The target was a YebG family protein from Desulfobacterales.

Target sequence: MAVEVRYHVIRNGKEVGMYTSKKEADEHDKMLDIAEKLFVFIGKAENVDIKEDSLDELTVYLSRNREEVIRILKNIKPKMPQAKAAASGIDDDKKAEDKPGKGKKK

Starting nanobody, numbered sequentially along the chain: QVKLEESGGGLVQAGGSLRLSCAASERKVRFGNVAWFRQAPGAEREFVAVISGFRGRTYYADSVKGRFTISRDNAKVTVYLQMNNLKREDTAVYFCAVVEGTPRNLRDEDVEYWGQGTQVTVSS

The predicted pose of the binder on its target:
Amino acid sequence: MAVEVRYHVIRNGKEVGMYTSKKEADEHDKMLDIAEKLFVFIGKAENVDIKEDSLDELTVYLSRNREEVIRILKNIKPKMPQAKAAASGIDDDKKAEDKPGKGKKK
Amino acid sequence: QVKLEESGGGLVQAGGSLRLSCAASERKVRFGNVAWFRQAPGAEREFVAVISGFRGRTYYADSVKGRFTISRDNAKVTVYLQMNNLKREDTAVYFCAVVEGTPRNLRDEDVEYWGQGTQVTVSS
Repeated sequence: MAVEVRYHVIRNGKEVGMYTSKKEADEHDKMLDIAEKLFVFIGKAENVDIKEDSLDELTVYLSRNREEVIRILKNIKPKMPQAKAAASGIDDDKKAEDKPGKGKKK
Repeated sequence: QVKLEESGGGLVQAGGSLRLSCAASERKVRFGNVAWFRQAPGAEREFVAVISGFRGRTYYADSVKGRFTISRDNAKVTVYLQMNNLKREDTAVYFCAVVEGTPRNLRDEDVEYWGQGTQVTVSS
């Protein structure tokens, strides 16, 4: 007989997700907290007229991909896709085979 | 320049209700975190409630949970504080504020813009 454990993420009295791992539930909660900070930050931008629903989706996307966003902000080359790479990290400047193949003009 | 205009304060008997309003001068405030703080005579200003522009997430001080409800109307760029079952200890000047960062553990130093304040007095 297997025991199934579920973690419900509740925000403002509403369920926003259900997970089978406390770690995954905590990561989702952290993702939403970061998305919220990004939402407020980007919403301050002058001369950027963006609909609330679009901003919500954008900030969630940025938060879920924050390792890559950080690399972009630091002007670090994209991490080369690898089948077994499971690394997480903010500042991962590996020796990628990412030659300047997408560079246009030289 | 963001300006915040509070209204709805006044004198009310204990057990009564009031609804405070905070109207913002700029539409961009609808994306921000808007909070209510209060300051009782002789006390430090304290956090009451906050509502985020992000998915309407809300947080309350323990002393007001279950009695106060914060909400917003983005079309009017207005935030409301519905105060029910008021007690004498709720007597204070209530300030609307636009705050930085996450709407958790908010303090005065997290505030970007303050309103002028509106007096709430709970008698008896």

All structures and binding effects described here were computed rather than measured and, however plausible, remain predictions.

Step 1 put asparagine in place of Phe31 (CDR1), histidine in place of Gly53 (CDR2) and leucine in place of Arg104 (CDR3). Together these decreased the binder's predicted affinity, and the starting design was kept. His53 gained a hydrogen bond to target Glu52 and rested against target Phe39. However, Asn31 lost the phenyl ring's packing against target Phe39, Gly43, Glu52 and Leu55, and Leu104 lost the salt bridge to target Asp33. The losses probably outweighed the gain.

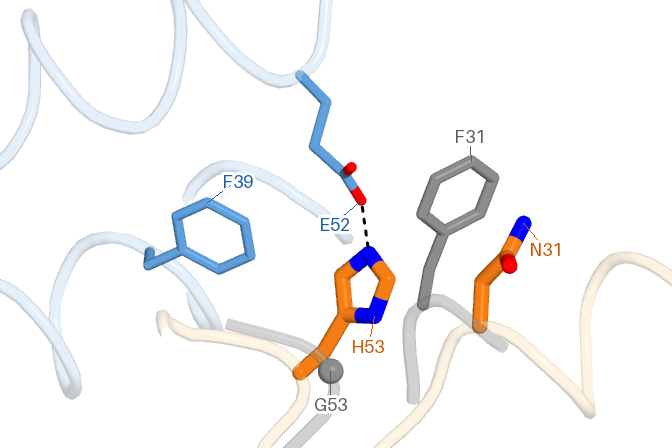
Asparagine in place of Phe31 and histidine in place of Gly53 near target Phe39 and Glu52, with the old binder laid onto the new pose, old side chains gray, new ones orange and target residues blue. In every panel, a dashed line is a polar contact in that particular model; the text goes by what most predictions agree on, which may be fewer bonds.

Step 2 put glutamate in place of Arg57 (CDR2). Per the model, this probably boosted affinity, and the edit was carried forward. The arginine had contacted target Leu32 and formed salt bridges with target Asp33 and Glu36, but lay close to the positive target Arg11. Glutamate paired with Arg11 and packed against target Asn12, although it now faced a like charge in Glu36. Turning the repulsion with Arg11 into attraction may explain the improvement.

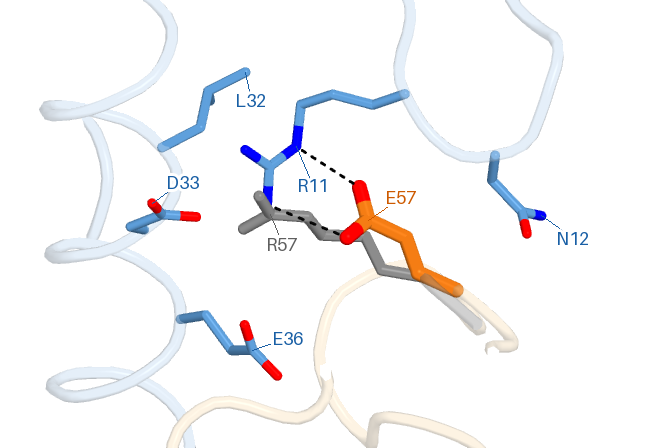
Glutamate in place of Arg57, with target Arg11, Asn12, Leu32, Asp33 and Glu36.

Step 3 put serine in place of Thr58 (CDR2). The variant was expected to bind on par with the best design so far and was not adopted. Serine preserved the backbone and side-chain hydrogen bonds to target Asn12, suggesting that the threonine methyl group added little.

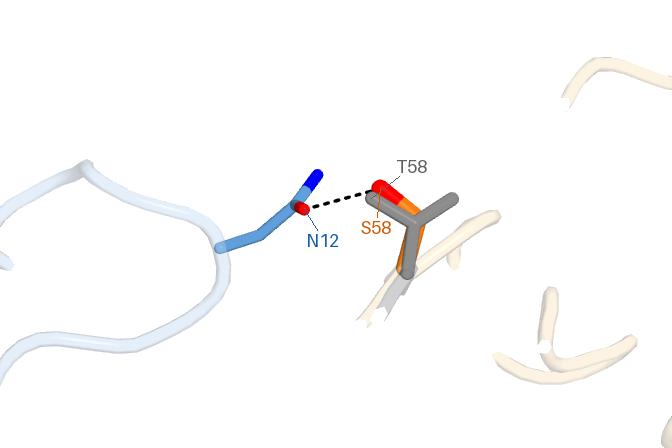
Serine in place of Thr58, beside target Asn12.

Step 4 put asparagine in place of Phe54 (CDR2). In the modelled complex, the variant bound far less favorably than the best design so far, and it was discarded. The ring had lain against Leu32, Ala35, Glu36 and Phe39 on a target helix; without it, no reliable binding arrangement emerged. A small polar amide presumably could not cover this largely hydrophobic patch.

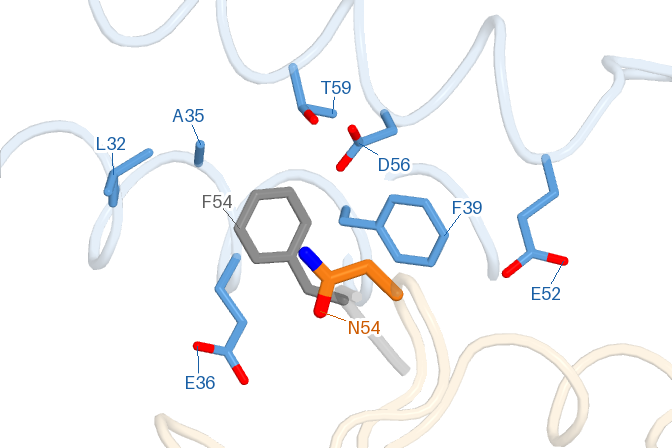
Asparagine in place of Phe54, with target residues including Leu32, Ala35, Glu36 and Phe39.

Step 5 put leucine in place of Phe31, threonine in place of Arg55 (CDR2) and aspartate in place of Glu112 (CDR3). The set sharply reduced predicted affinity and was dropped. Phe31 had packed around target Phe39, while Arg55 and Glu112 had formed salt bridges with target Asp56 and Lys44, respectively. All the replacements were smaller, but the variant could not be placed with confidence and no single edit could be blamed.

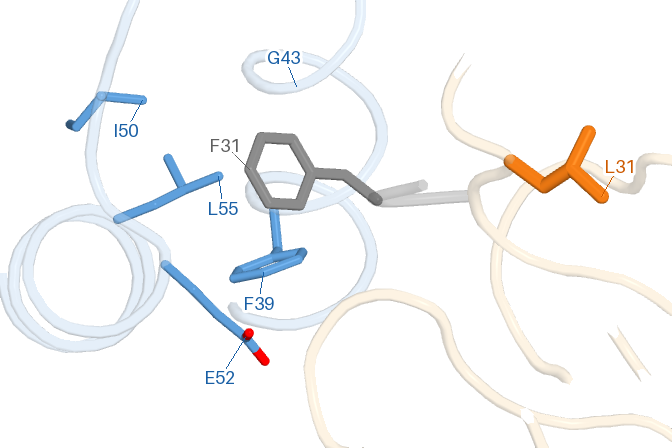
Leucine in place of Phe31, laid onto the earlier pose, with target Phe39, Gly43, Ile50, Glu52 and Leu55.

Step 6 put tryptophan in place of Phe31, leucine in place of Phe54 and aspartate in place of Tyr59 (CDR2). The model indicated much lower affinity, and the edits were not kept. No dependable complex emerged. Tyr59 had lacked a stable contact, whereas both phenylalanines had packed on target Phe39. Their replacements remained hydrophobic, so shape may have mattered, although the added charge could also have contributed.

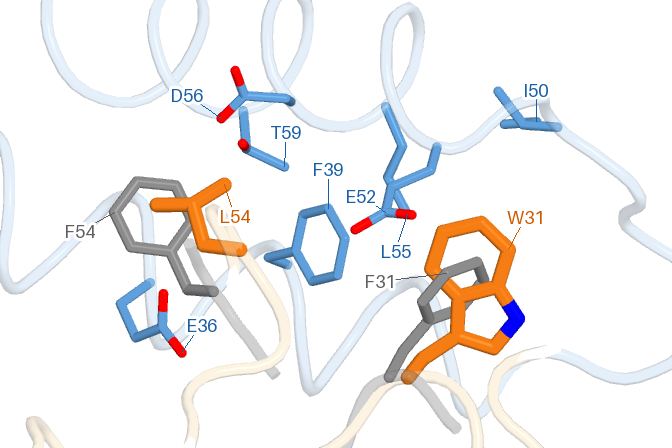
Leucine in place of Phe54 and tryptophan in place of Phe31, with target residues including Glu36, Phe39 and Leu55.

Step 7 put histidine in place of Arg55, glutamine in place of Glu57 and aspartate in place of Glu100 (CDR3). The variant was expected to bind much more weakly and was set aside. Its position on the target was uncertain. Glu100 had only grazed target Lys44, so the likelier cost was removing the charges that had paired binder Arg55 with target Asp56 and binder Glu57 with target Arg11.

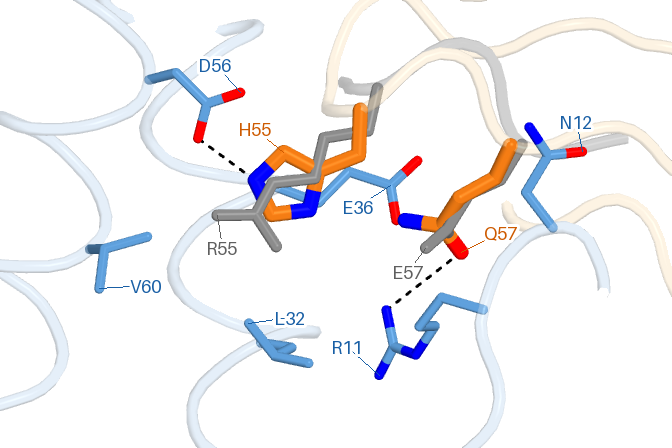
Glutamine in place of Glu57 and histidine in place of Arg55, with target residues including Arg11, Asn12 and Asp56.

Step 8 put histidine in place of Lys28 (CDR1). The modelled variant bound about as favorably as the best design so far, which was retained. Lysine had brushed target Gly43 and Lys44, and histidine packed against Lys44. Elsewhere, binder Ser52 lost its hydrogen bond to target Glu36 and binder Arg104 its salt bridge to target Asp29, perhaps offsetting any gain.

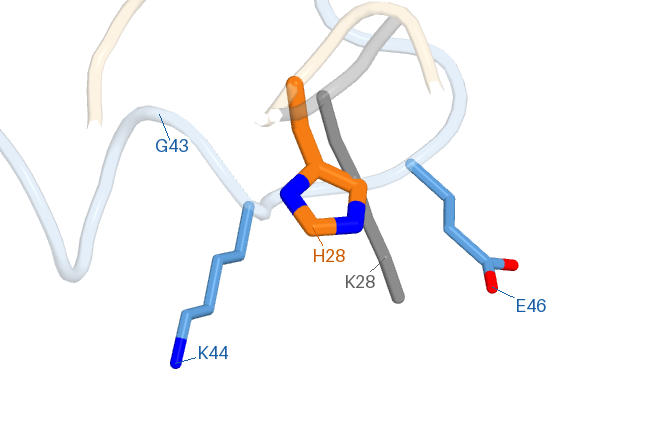
Histidine in place of Lys28, with target Gly43, Lys44 and Glu46.

Step 9 put tyrosine in place of Gly32 (CDR1), threonine in place of Glu100 and serine in place of Gly101 (CDR3). The combination increased predicted affinity and was carried forward. Where glycine had scarcely reached target Val40, tyrosine packed against both Val40 and Lys44. Thr100 met the same target residues and hydrogen-bonded to Lys44, while Ser101 made no lasting contact. Better coverage of the valine and the lysine's hydrocarbon stem was a plausible cause, though the edits were not separated.

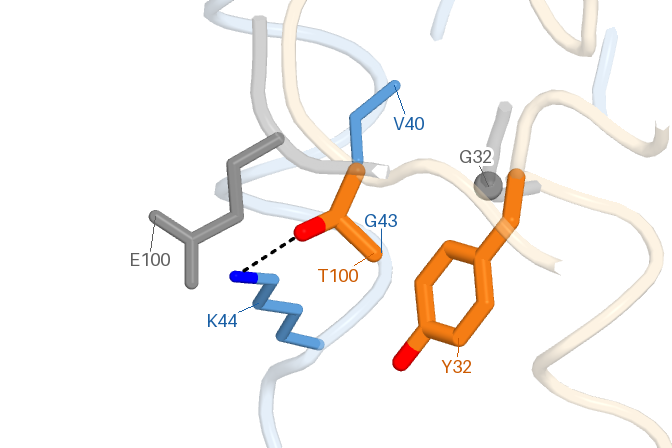
Threonine in place of Glu100 and tyrosine in place of Gly32, with target Val40, Gly43 and Lys44.

Step 10 put isoleucine in place of Arg30 (CDR1), arginine in place of Glu57 and serine in place of Thr102 (CDR3). Per the model, affinity probably rose, and this became the best design so far. Position 30 gave up its contact with target Glu52, while Ser102 gained packing against target Lys37. The restored Arg57 again hydrogen-bonded to the backbone of target Leu32 and paired with target Asp33 and Glu36, despite nearby Arg11. Binder Ser52 regained its bond to Glu36, and Phe54 reached target Val60. Since glutamate had been favored in step 2, either the preference at position 57 depended on its surroundings or the other edits supplied the gain.

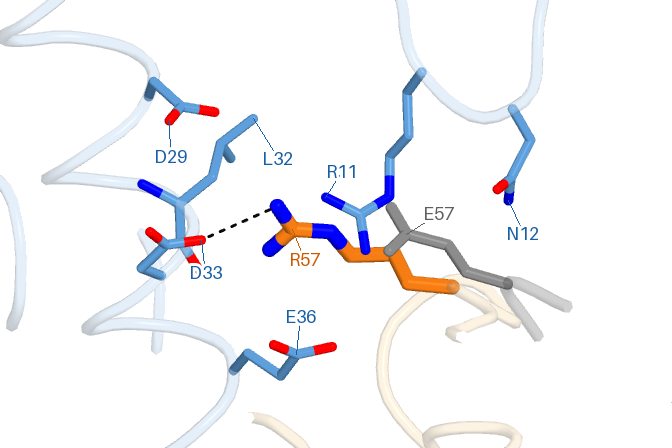
Arginine in place of Glu57, with target Arg11, Asn12, Asp29, Leu32, Asp33 and Glu36.

Step 11 put glutamate in place of Tyr32. Much weaker binding was expected, and the tyrosine stayed. Glutamate still touched target Lys44 but formed no salt bridge with it and lost target Val40. Packing by binder Phe54, Tyr59 and Thr100 also diminished. The site therefore appeared to favor the ring's broad surface over a charge complementary to the lysine.

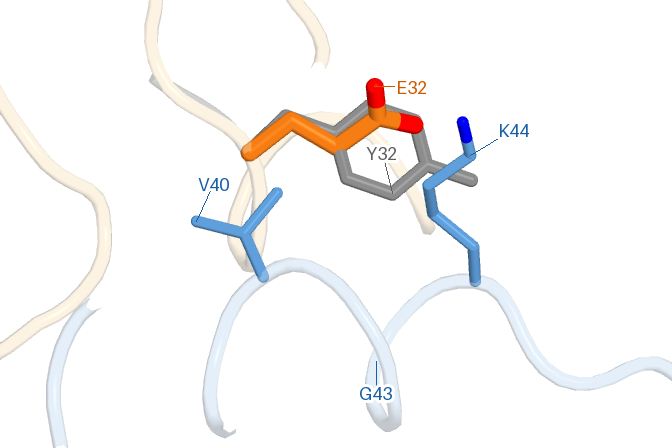
Glutamate in place of Tyr32, with target Val40, Gly43 and Lys44.

Step 12 put glutamine in place of Tyr32, methionine in place of Arg55 and glutamate in place of Arg57. The modelled variant bound far less favorably and was rejected. Gln32 lost target Val40 and hardly reached Lys44. Met55 still contacted target Asp56 but could not form a salt bridge. Glu57 paired with target Arg11 as before, while binder Tyr59 lost its hydrogen bonds to target Arg11 and Glu36. Given step 11, removing the tyrosine probably contributed.

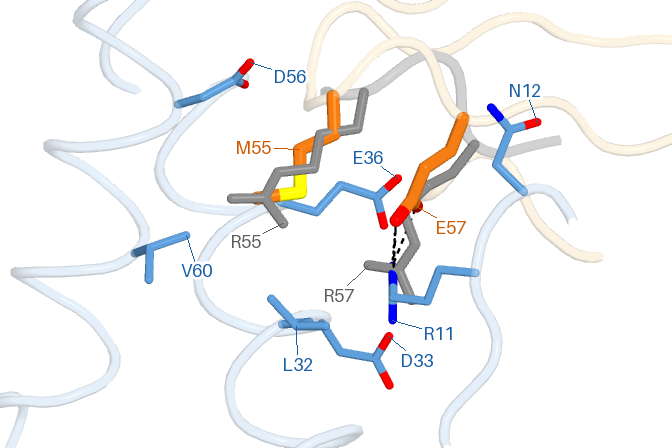
Glutamate in place of Arg57 and methionine in place of Arg55, with target residues including Arg11, Asp33, Glu36 and Asp56.

Step 13 put aspartate in place of Tyr32, glutamate in place of Phe54 and asparagine in place of Ser102. Predicted affinity fell steeply, and the edits were discarded. No credible complex was obtained. Ser102 had rested on target Lys37, but the likelier problem was exchanging both rings for acids, particularly at position 54, beside target Glu36 and Asp56.

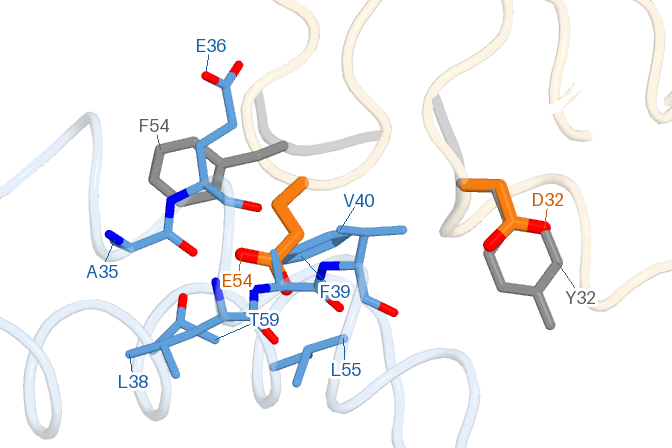
Glutamate in place of Phe54 and aspartate in place of Tyr32, laid onto the earlier pose, with target residues including Glu36, Phe39 and Val40.

Step 14 put asparagine in place of Phe31, arginine in place of Asn33 (CDR1) and leucine in place of Arg57. The model pointed to far lower affinity, and the best design so far stood. The binder's placement was unresolved. The edits removed the ring beside target Phe39 and the charge facing target Asp33 and Glu36, and added bulk where Asn33 had just skimmed target Val40. Any of these could have been responsible.

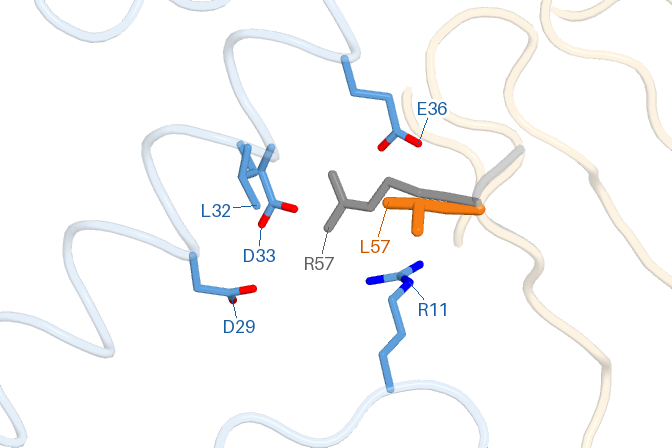
Leucine in place of Arg57, laid onto the earlier pose, with target Arg11, Asp29, Leu32, Asp33 and Glu36.

Step 15 put glutamate in place of Ser52 (CDR2), alanine in place of Arg55 and tyrosine in place of Ser102. The variant was expected to bind far more weakly and was not pursued. It had no well-defined binding mode. An acid replacing the serine bonded to target Glu36 may have caused repulsion, alanine could not pair with target Asp56, and tyrosine may have crowded target Lys37.

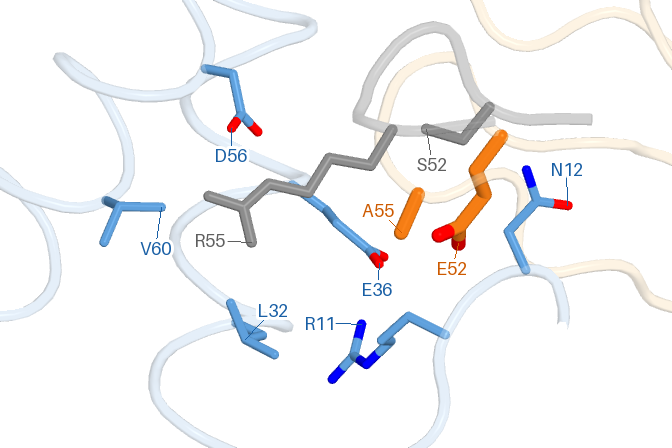
Alanine in place of Arg55 and glutamate in place of Ser52, with target residues including Glu36 and Asp56.

Step 16 put glycine in place of Pro103, lysine in place of Arg104 and aspartate in place of Glu112, all in CDR3. The modelled variant bound less favorably and was not kept. Position 103 stopped packing on target Glu36, and Lys104 did not maintain the salt bridge to target Asp33. Asp112 gained one with target Lys44, but binder Tyr32 lost target Val40. Glycine may also have loosened the loop.

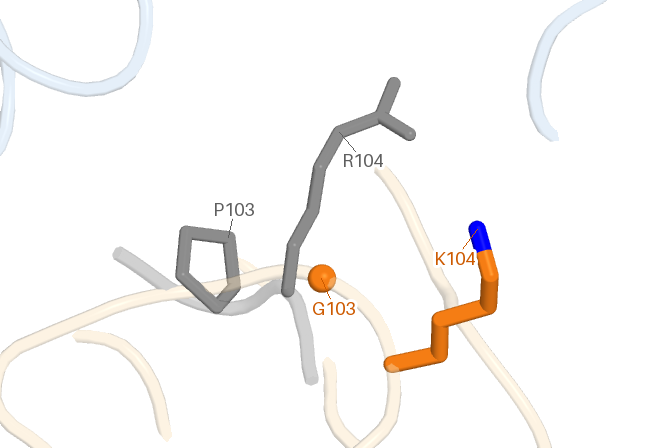
Lysine in place of Arg104 and glycine in place of Pro103, with the old binder laid onto the new pose and no target residue close enough to draw.

Step 17 put alanine in place of Thr58. The edit left predicted affinity essentially unchanged, and threonine was retained. Alanine lost the hydrogen bonds to target Asn12 and only brushed it. Together with step 3, this suggested that those bonds contributed little.

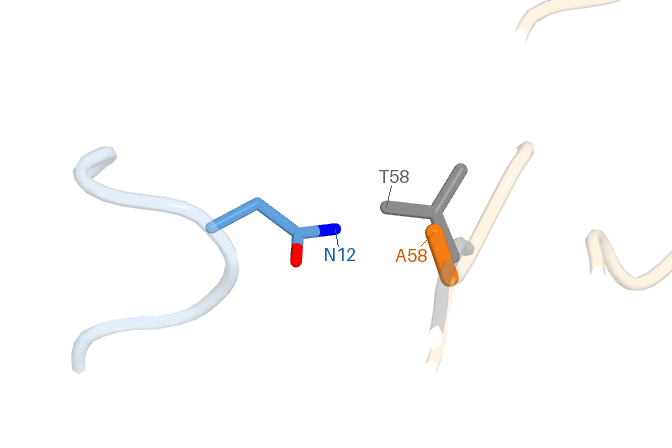
Alanine in place of Thr58, beside target Asn12.

The best design overall came from step 10 and was predicted to bind far better than the start, with moderate confidence in its interface. It carried Ile30, Tyr32, Thr100, Ser101 and Ser102, with position 57 back at its original arginine.

Final sequence: QVKLEESGGGLVQAGGSLRLSCAASERKVIFYNVAWFRQAPGAEREFVAVISGFRGRTYYADSVKGRFTISRDNAKVTVYLQMNNLKREDTAVYFCAVVTSSPRNLRDEDVEYWGQGTQVTVSS

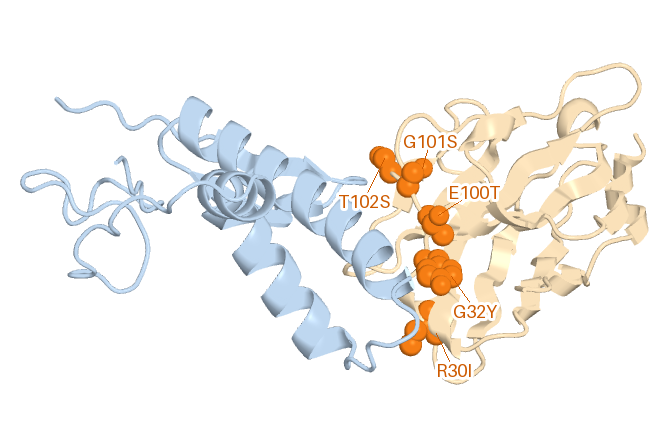
The final complex, with the target pale blue, the binder pale orange and side chains differing from the start as orange spheres.

For this target, the predictions favored aromatic side chains against the helical surface running from Leu32 to Lys44. Single edits supported binder Phe54 over target Leu32, Ala35 and Phe39, and binder Tyr32 over target Val40 and Lys44. Binder Phe31, beside target Phe39 and Leu55, also appeared important but was only replaced alongside other edits.

Around these rings, the favored design set binder Arg55 against target Asp56, Arg104 against target Asp33, and the small Ser52 and Pro103 against target Glu36, with Thr100 on target Lys44; none of these was tested alone. Binder position 57, between target Arg11 and the acidic Asp33 and Glu36, accepted either charge depending on context, while positions 28 and 58 tolerated the substitutions tried. The predictions argued against polar or acidic replacements for the rings, against an acid facing target Glu36 from position 52, and against giving up the salt bridge to target Asp56.